Client: The target is an HTH HARE-type domain-containing protein from Nocardioides: MPMPPPNPTTDGRSDPQTRHEVQQVVRALREEGPAPVTRLEEVLGARFWDDGRFEHAVAVALTEGLVRRGTDGALASS

The starting nanobody, numbered sequentially along the chain, is: QVQLVESGGGLVQAGGSLRLSCAASGSIENVDLMGWYRQAPGKQRELVAAIVEGLRPVYADSVKGRFTLSRDNAKNTVYLQMNSLKPEDTAVYYCNVYTGRRYWGQGTQVTVSS

A model of the two together, with the target as the first chain:
Amino acid sequence: MPMPPPNPTTDGRSDPQTRHEVQQVVRALREEGPAPVTRLEEVLGARFWDDGRFEHAVAVALTEGLVRRGTDGALASS
Amino acid sequence: QVQLVESGGGLVQAGGSLRLSCAASGSIENVDLMGWYRQAPGKQRELVAAIVEGLRPVYADSVKGRFTLSRDNAKNTVYLQMNSLKPEDTAVYYCNVYTGRRYWGQGTQVTVSS
């Protein structure tokens, strides 16, 4: 079953789809711990996302400081 | 210390093309992301295109098929080829580089006249 829609936030100016996708990336990394991007793709089923949406979510997460890349190249939640 | 050198902005007629460049000077290691954001007056800054290490280039839906991002890894330079420009592409375009620290360019104005 799909998850319920997210609750409204004080940042009501954000694109809800992007916010949801970014949150999925961050949550997956919190649950997995530091992981290479290929593992994250597997965990989140990135091949089933609309073209480019996974890459977009990771880019936004990095830019906003929600995700970082360690010295070994693995992604991690901040 | 990293400095970003942006070039290629300007005024262009609708339907025209521009090519933006962003070169990262200085010693850069472990570049995680290079790309472009834009901000039009009265709007939030939005991601236009970016390359995250290990992933395919990403584009905003509004520019897919018209803009092409490429990277010259030897020069730590990213290029944004903008074709079929529309007035709604008018904005200040900012280069963005993330290496564990965030670097932003000063911005370059792109103005598309109808």
């Amino acid at each position: 079953m799909p998850m319920p829609p997210p609750n409204p936030t004080t940042d009501g100016r954000s694109d809800p789809q992007t916010r949801h996708e970014v949150q999925q990336v961050v949550r997956a990394l919190r649950e997995e711990g530091p992981a290479p991007v290929t593992r994250l793709e597997e965990v989140l089923g990135a091949r089933f996302w609309d073209d480019g949406r996974f890459e977009h979510a990771v880019a936004v997460a990095l830019t906003e400081g929600l995700v970082r890349r360690g010295t070994d190249g693995a992604l991690a939640s901040s | 210390q990293v400095q970003l050198v942006e070039s290629g902005g300007g005024l262009v007629q609708a339907g025209g093309s521009l090519r933006l460049s962003c070169a990262a000077s200085g010693s850069i290691e472990n570049v995680d992301l290079m790309g472009w954001y834009r901000q039009a007056p009265g709007k939030q800054r939005e991601l236009v295109a970016a390359i995250v290490e290990g992933l395919r280039p990403v584009y905003a839906d509004s520019v897919k098929g018209r803009f092409t991002l490429s990277r010259d890894n030897a020069k730590n330079t990213v290029y944004l080829q903008m074709n079929s420009l529309k007035p709604e592409d008018t904005a200040v375009y900012y280069c963005n580089v993330y290496t564990g620290r965030r670097y932003w360019g000063q911005g370059t104005q792109v103005t598309v006249s109808s």

Consultant: Every structure and outcome here is computed rather than measured.

Client: The first mutant combines L55M and R56F in CDR2. Leu55 rests against target Val37, Phe54, Glu55 and Val58, while Arg56 forms salt bridges with target Asp51 and Glu55.

Consultant: The modelled interface deteriorates, and no reliable binding geometry emerges. Losing the positive charge beside those acids may hurt, but either swap could be responsible. The start remains the reference.

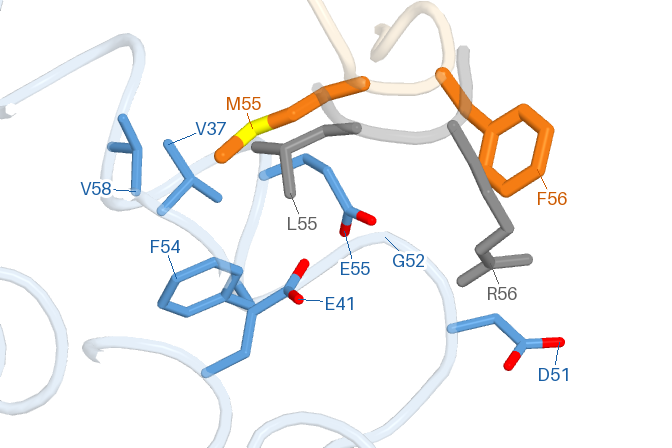
L55M and R56F near target Val37, Asp51 and Glu55, with old side chains gray, new ones orange and target residues blue. The close-ups each come from a single predicted structure, whose polar contacts are dashed; only those that persist from model to model count as bonds in the text.

Client: What about R56K alone, at those same salt bridges?

Consultant: It scores level with the reference, which stays. Lysine pairs with target Asp51 and lies against Glu55, so retaining the charge seems sufficient.

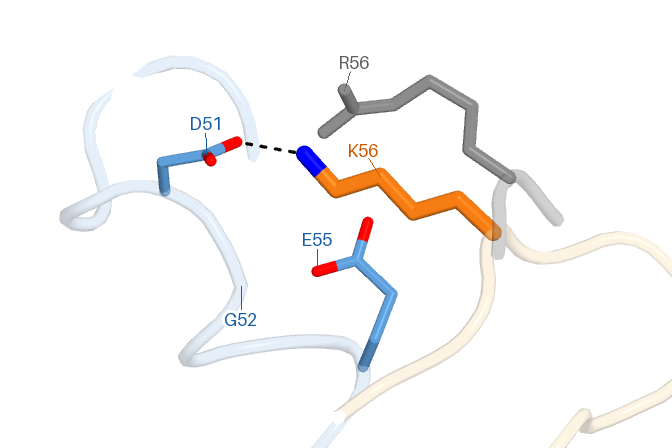
R56K beside target Asp51 and Glu55.

Client: Next come L55F and V58R. The binder's Val58 touches target Glu55 and His56.

Consultant: The pair comes out behind in the prediction, with no dependable placement. Both side chains grow, so crowding is possible at either site.

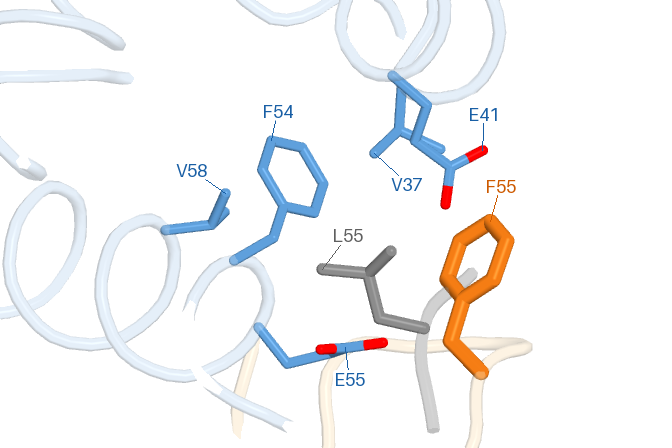
L55F, laid onto the earlier design's pose, near target Val37, Phe54 and Val58.

Client: And L55R with V58Y, replacing the same nonpolar contacts?

Consultant: This is expected to be a weaker binder. Its position on the target is uncertain, leaving no contacts to explain the drop.

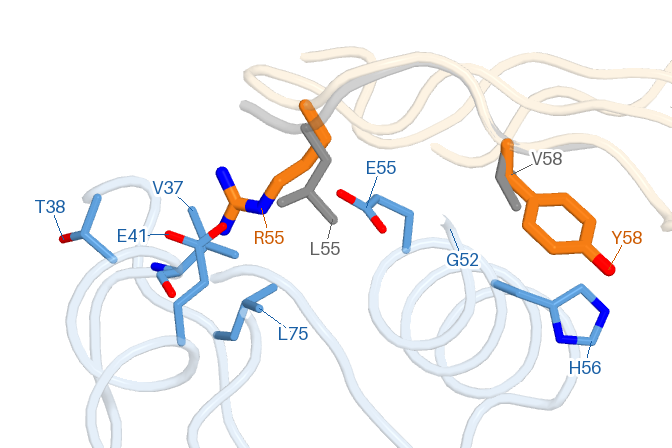
L55R and V58Y, laid onto the earlier design's pose, near target Glu41, Glu55 and His56.

Client: What does L55F do by itself, where leucine meets target Val37, Phe54 and Val58?

Consultant: It scores below the reference, again without a settled pose. Since this swap stands alone, I infer that the patch suits leucine's shape better than a rigid ring.

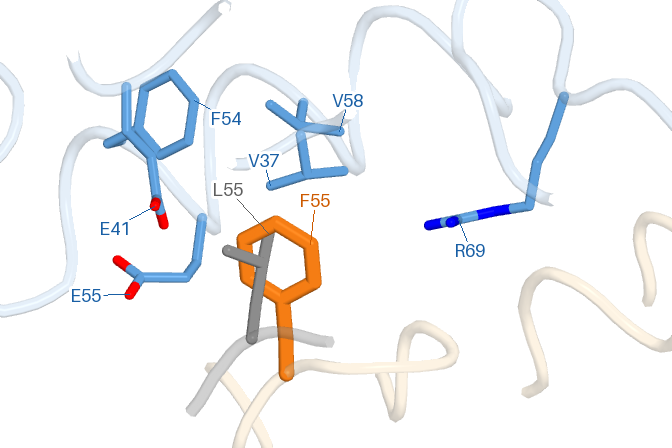
L55F near target Val37, Phe54 and Val58.

Client: In CDR1, L33Q replaces a leucine that touches target Ala59.

Consultant: The swap is computed to be unfavorable, and the complex is poorly defined. A polar amide probably makes a poor partner for alanine's methyl group.

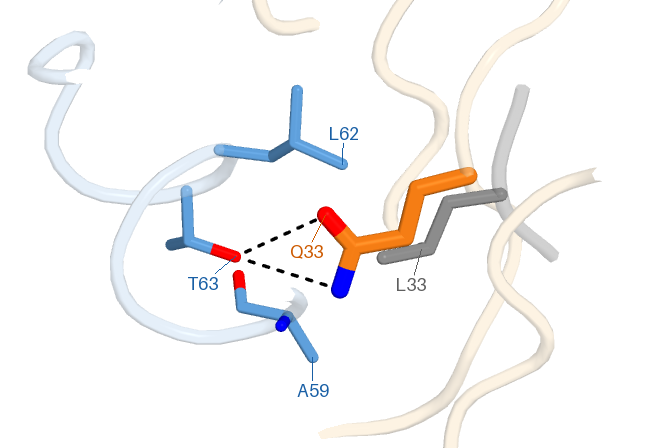
L33Q near target Ala59, Leu62 and Thr63.

Client: Now L55R, at the nonpolar patch, comes with Y98L in CDR3, where tyrosine leans on target Leu62.

Consultant: The prediction is about even, so the reference holds. Arg55 forms salt bridges with target Glu41 and Glu55, and Leu98 still touches Leu62. Binder Asp61 gains a salt bridge to target Arg53, but hydrogen bonds to target Thr63 and Arg69 disappear. Gains and losses may cancel.

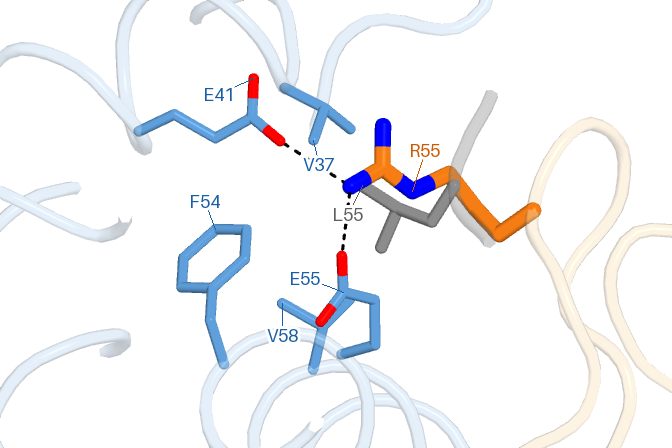
L55R near target Glu41 and Glu55.

Client: How about E53T with L55I? Glu53 touches target Arg69 and shares a backbone hydrogen bond with it, and Leu55 covers the patch around target Val37.

Consultant: The modelled interface deteriorates, with no trustworthy pose. Both replacements branch close to the backbone, which could strain CDR2, though their effects cannot be separated.

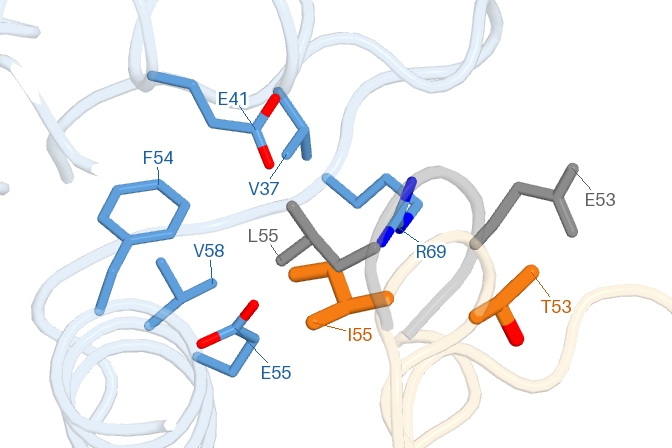
E53T and L55I near target Arg69, Val37 and Phe54.

Client: Y98I alone changes the tyrosine against target Leu62.

Consultant: It scores far above the start and becomes the reference. Ile98 keeps the Leu62 contact, while framework Gln44 gains a hydrogen bond to the backbone of target Arg13 and Arg45 reaches target Pro6. A compact aliphatic side chain may let the nanobody seat better.

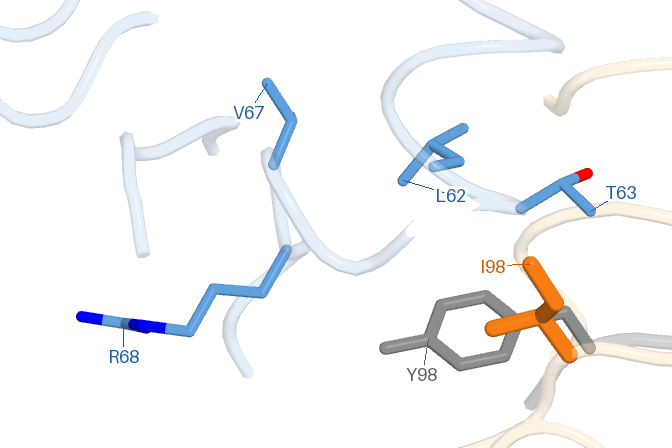
Y98I near target Leu62 and Thr63.

Client: On that background, take D32F and R56K. Asp32 in CDR1 has a salt bridge to target Arg69, and Arg56 has its pairings with Asp51 and Glu55.

Consultant: This mutant comes out behind in the prediction. Phe32 touches target Leu62, Arg69 and Leu75, but its salt bridge is gone, as are the hydrogen bonds from binder Gln44 and Glu53. Lys56 retains the Asp51 pairing. R56K was neutral earlier, so losing Asp32 is the likelier cause.

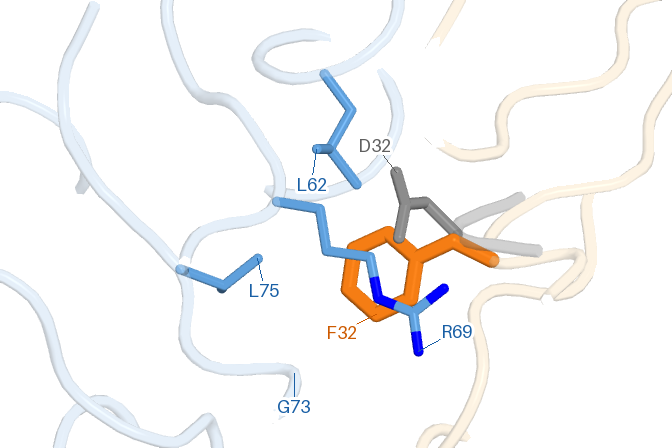
D32F near target Leu62, Arg69 and Leu75.

Client: Next are I98Y and R102Y in CDR3. Ile98 contacts target Leu62, while Arg102 lies against target Thr63 and hydrogen-bonds to its backbone.

Consultant: I expect a far weaker binder from the prediction, which finds no convincing arrangement. Reversing Y98I plausibly explains much of that, though Tyr102 may contribute.

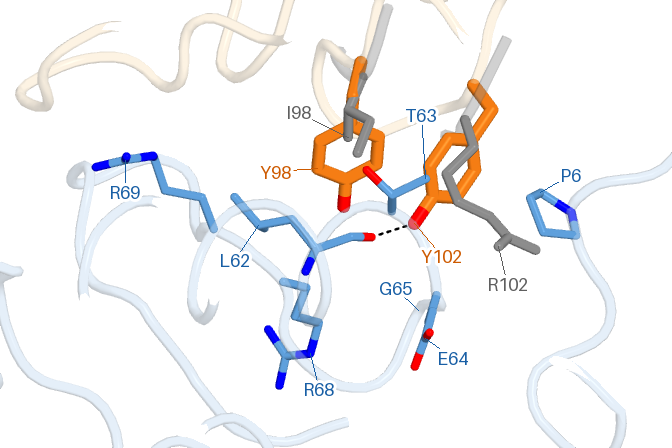
I98Y and R102Y near target Leu62, Thr63 and Glu64.

Client: What about E53K with R56K? Glu53 adjoins target Arg69, and Arg56 faces the acidic pair.

Consultant: The modelled interface improves, making this the reference. Lys53 keeps the backbone hydrogen bond to Arg69 but otherwise loses touch with it. Lys56 pairs with Asp51, and binder Val52 now meets target Val58. Added positive charge might suit the nearby acids, but the contacts don't establish that, and E53K is never tested alone.

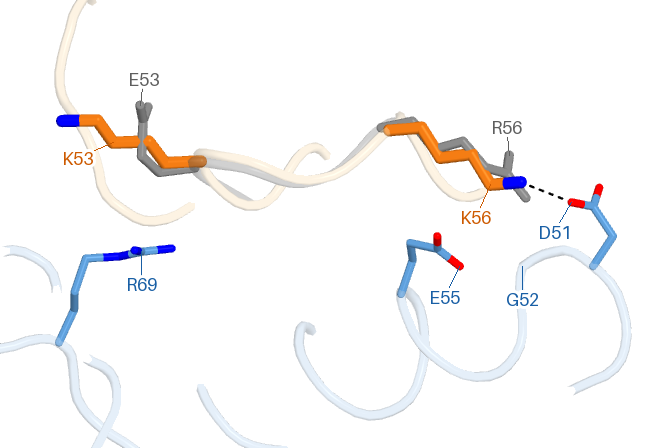
E53K and R56K near target Arg69, Asp51 and Glu55.

Client: Then V58M and T99V. Binder Val58 sits against target Glu55 and His56, and Thr99 in CDR3 makes no lasting contact.

Consultant: The prediction hardly moves, and neither swap is kept. Met58 preserves valine's contacts and Val99 remains uninvolved. Lys56 gains a salt bridge to target Glu55, without evident benefit.

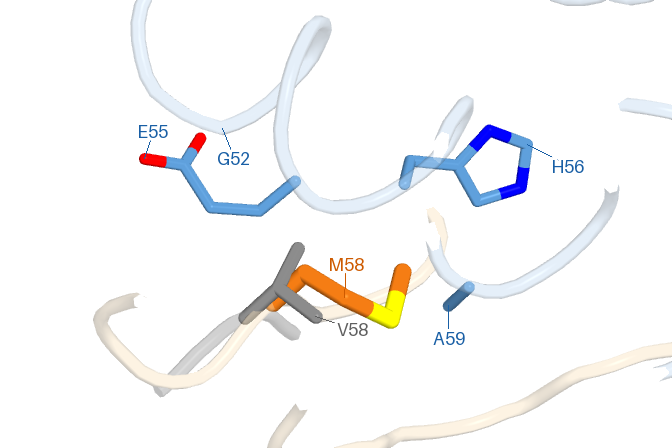
V58M beside target Glu55 and His56.

Client: How does L55F fare on this reference, where leucine still contacts target Val37, Phe54, Glu55 and Val58?

Consultant: It scores far below. The ring misses target Phe54, binder Asp32 loses its salt bridge to Arg69, and Val52 leaves target Val58. Despite new framework contacts, the bulkier residue appears to shift the interface unfavorably.

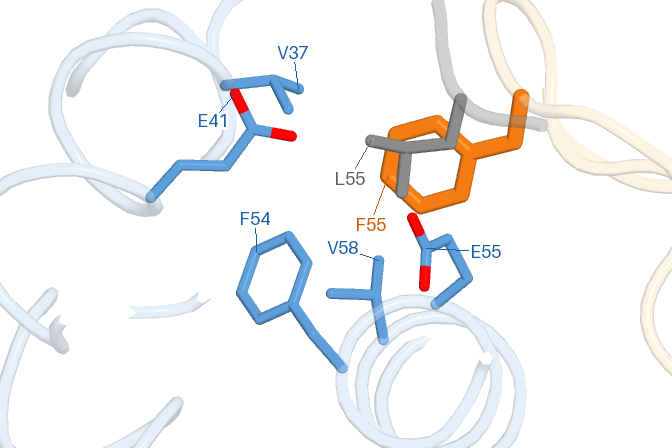
L55F near target Val37, Phe54 and Val58.

Client: A50I and G54A alter small CDR2 residues. Ala50 only grazes target Ala59, as Gly54 does target Val37.

Consultant: Together they are computed to be highly unfavorable. Ile50 presses against Ala59, Ala54 remains marginal, and binder Val52 loses target Val58. Space may be tight, or the loop may need glycine's flexibility.

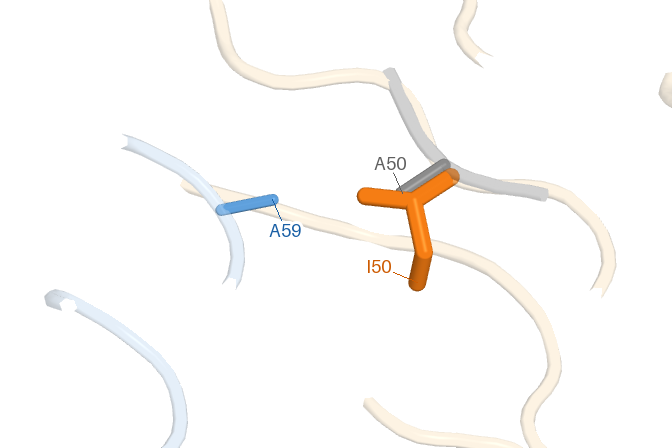
A50I beside target Ala59.

Client: V58I adds one carbon to the binder's valine against target Glu55 and His56.

Consultant: It comes out far behind in the prediction. Isoleucine touches the same residues, so the contacts don't explain the loss. Methionine was tolerated alongside T99V, which suggests shape matters more than size.

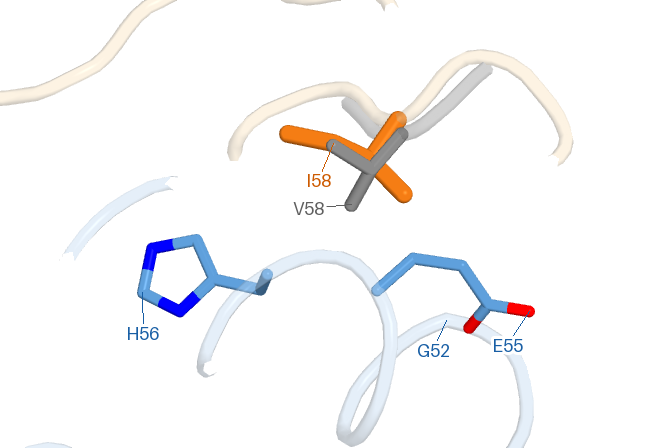
V58I beside target Glu55 and His56.

Client: Consider R101G with R102N in CDR3. Arg101 has no persistent partner, while Arg102 rests on target Thr63 and bonds to its backbone.

Consultant: This is expected to be a stronger binder and takes over as the reference. Asn102 keeps the hydrogen bond without leaning on Thr63, and Gly101 has no steady contact. Shedding long, charged side chains may help the loop settle, but neither swap can take sole credit.

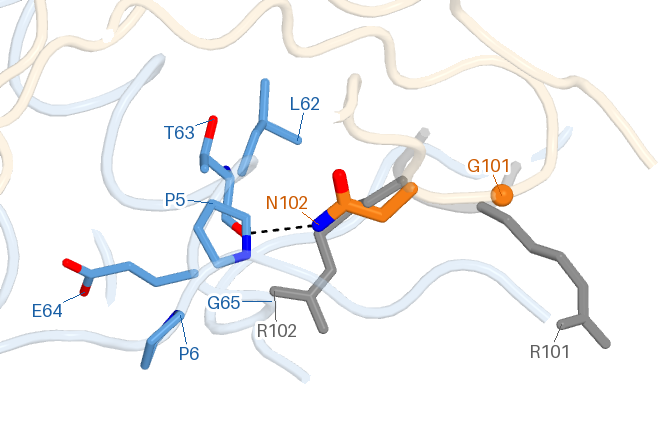
R101G and R102N near target Thr63 and Glu64.

Client: And V58M with N102Q? Binder Val58 now touches target Gly52, Glu55 and His56, and Asn102 bonds to the Thr63 backbone.

Consultant: The modelled interface is essentially as good as before, so the reference stays. Met58 loses the Gly52 contact, while Gln102 keeps the hydrogen bond and also rests on Thr63. Both appear tolerable substitutes.

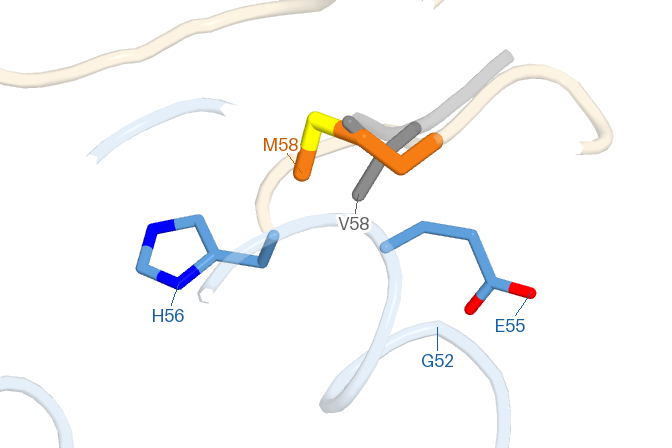
V58M near target Gly52, Glu55 and His56.

Client: Which design is best overall?

Consultant: The one carrying E53K, R56K, Y98I, R101G and R102N, which scores far above the start with a confidently predicted interface: QVQLVESGGGLVQAGGSLRLSCAASGSIENVDLMGWYRQAPGKQRELVAAIVKGLKPVYADSVKGRFTLSRDNAKNTVYLQMNSLKPEDTAVYYCNVITGGNYWGQGTQVTVSS

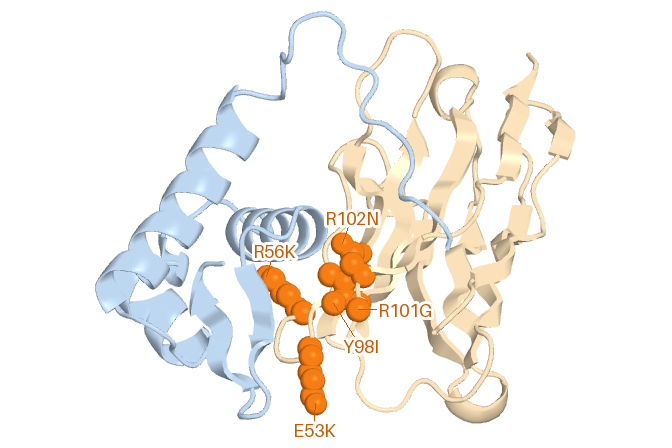
The final complex, with the target pale blue, the binder pale orange and side chains that differ from the start as orange spheres.

Client: So what does this target want from a binder?

Consultant: The predictions favor compact nonpolar side chains along the target's helix from Phe54 to Thr63. That means binder Leu33 and Val52 against Ala59 and Leu62, isoleucine at 98 against Leu62, and leucine at 55 against Val37, Phe54 and Val58. Binder position 58 suits valine or methionine beside target Glu55 and His56.

Around that core, they favor lysine or arginine at 56 for target Asp51, and aspartate at 32 plus a backbone hydrogen bond from 53 for target Arg69. Target Thr63 takes hydrogen bonds from binder Tyr37, Asn96 and an amide side chain at 102, with framework Trp104 resting against it.

They disfavor phenylalanine at 55, tyrosine at 98, glutamine at 33, isoleucine at 58 and enlarging 50 and 54 together, and probably also losing the charge at 32 or 56.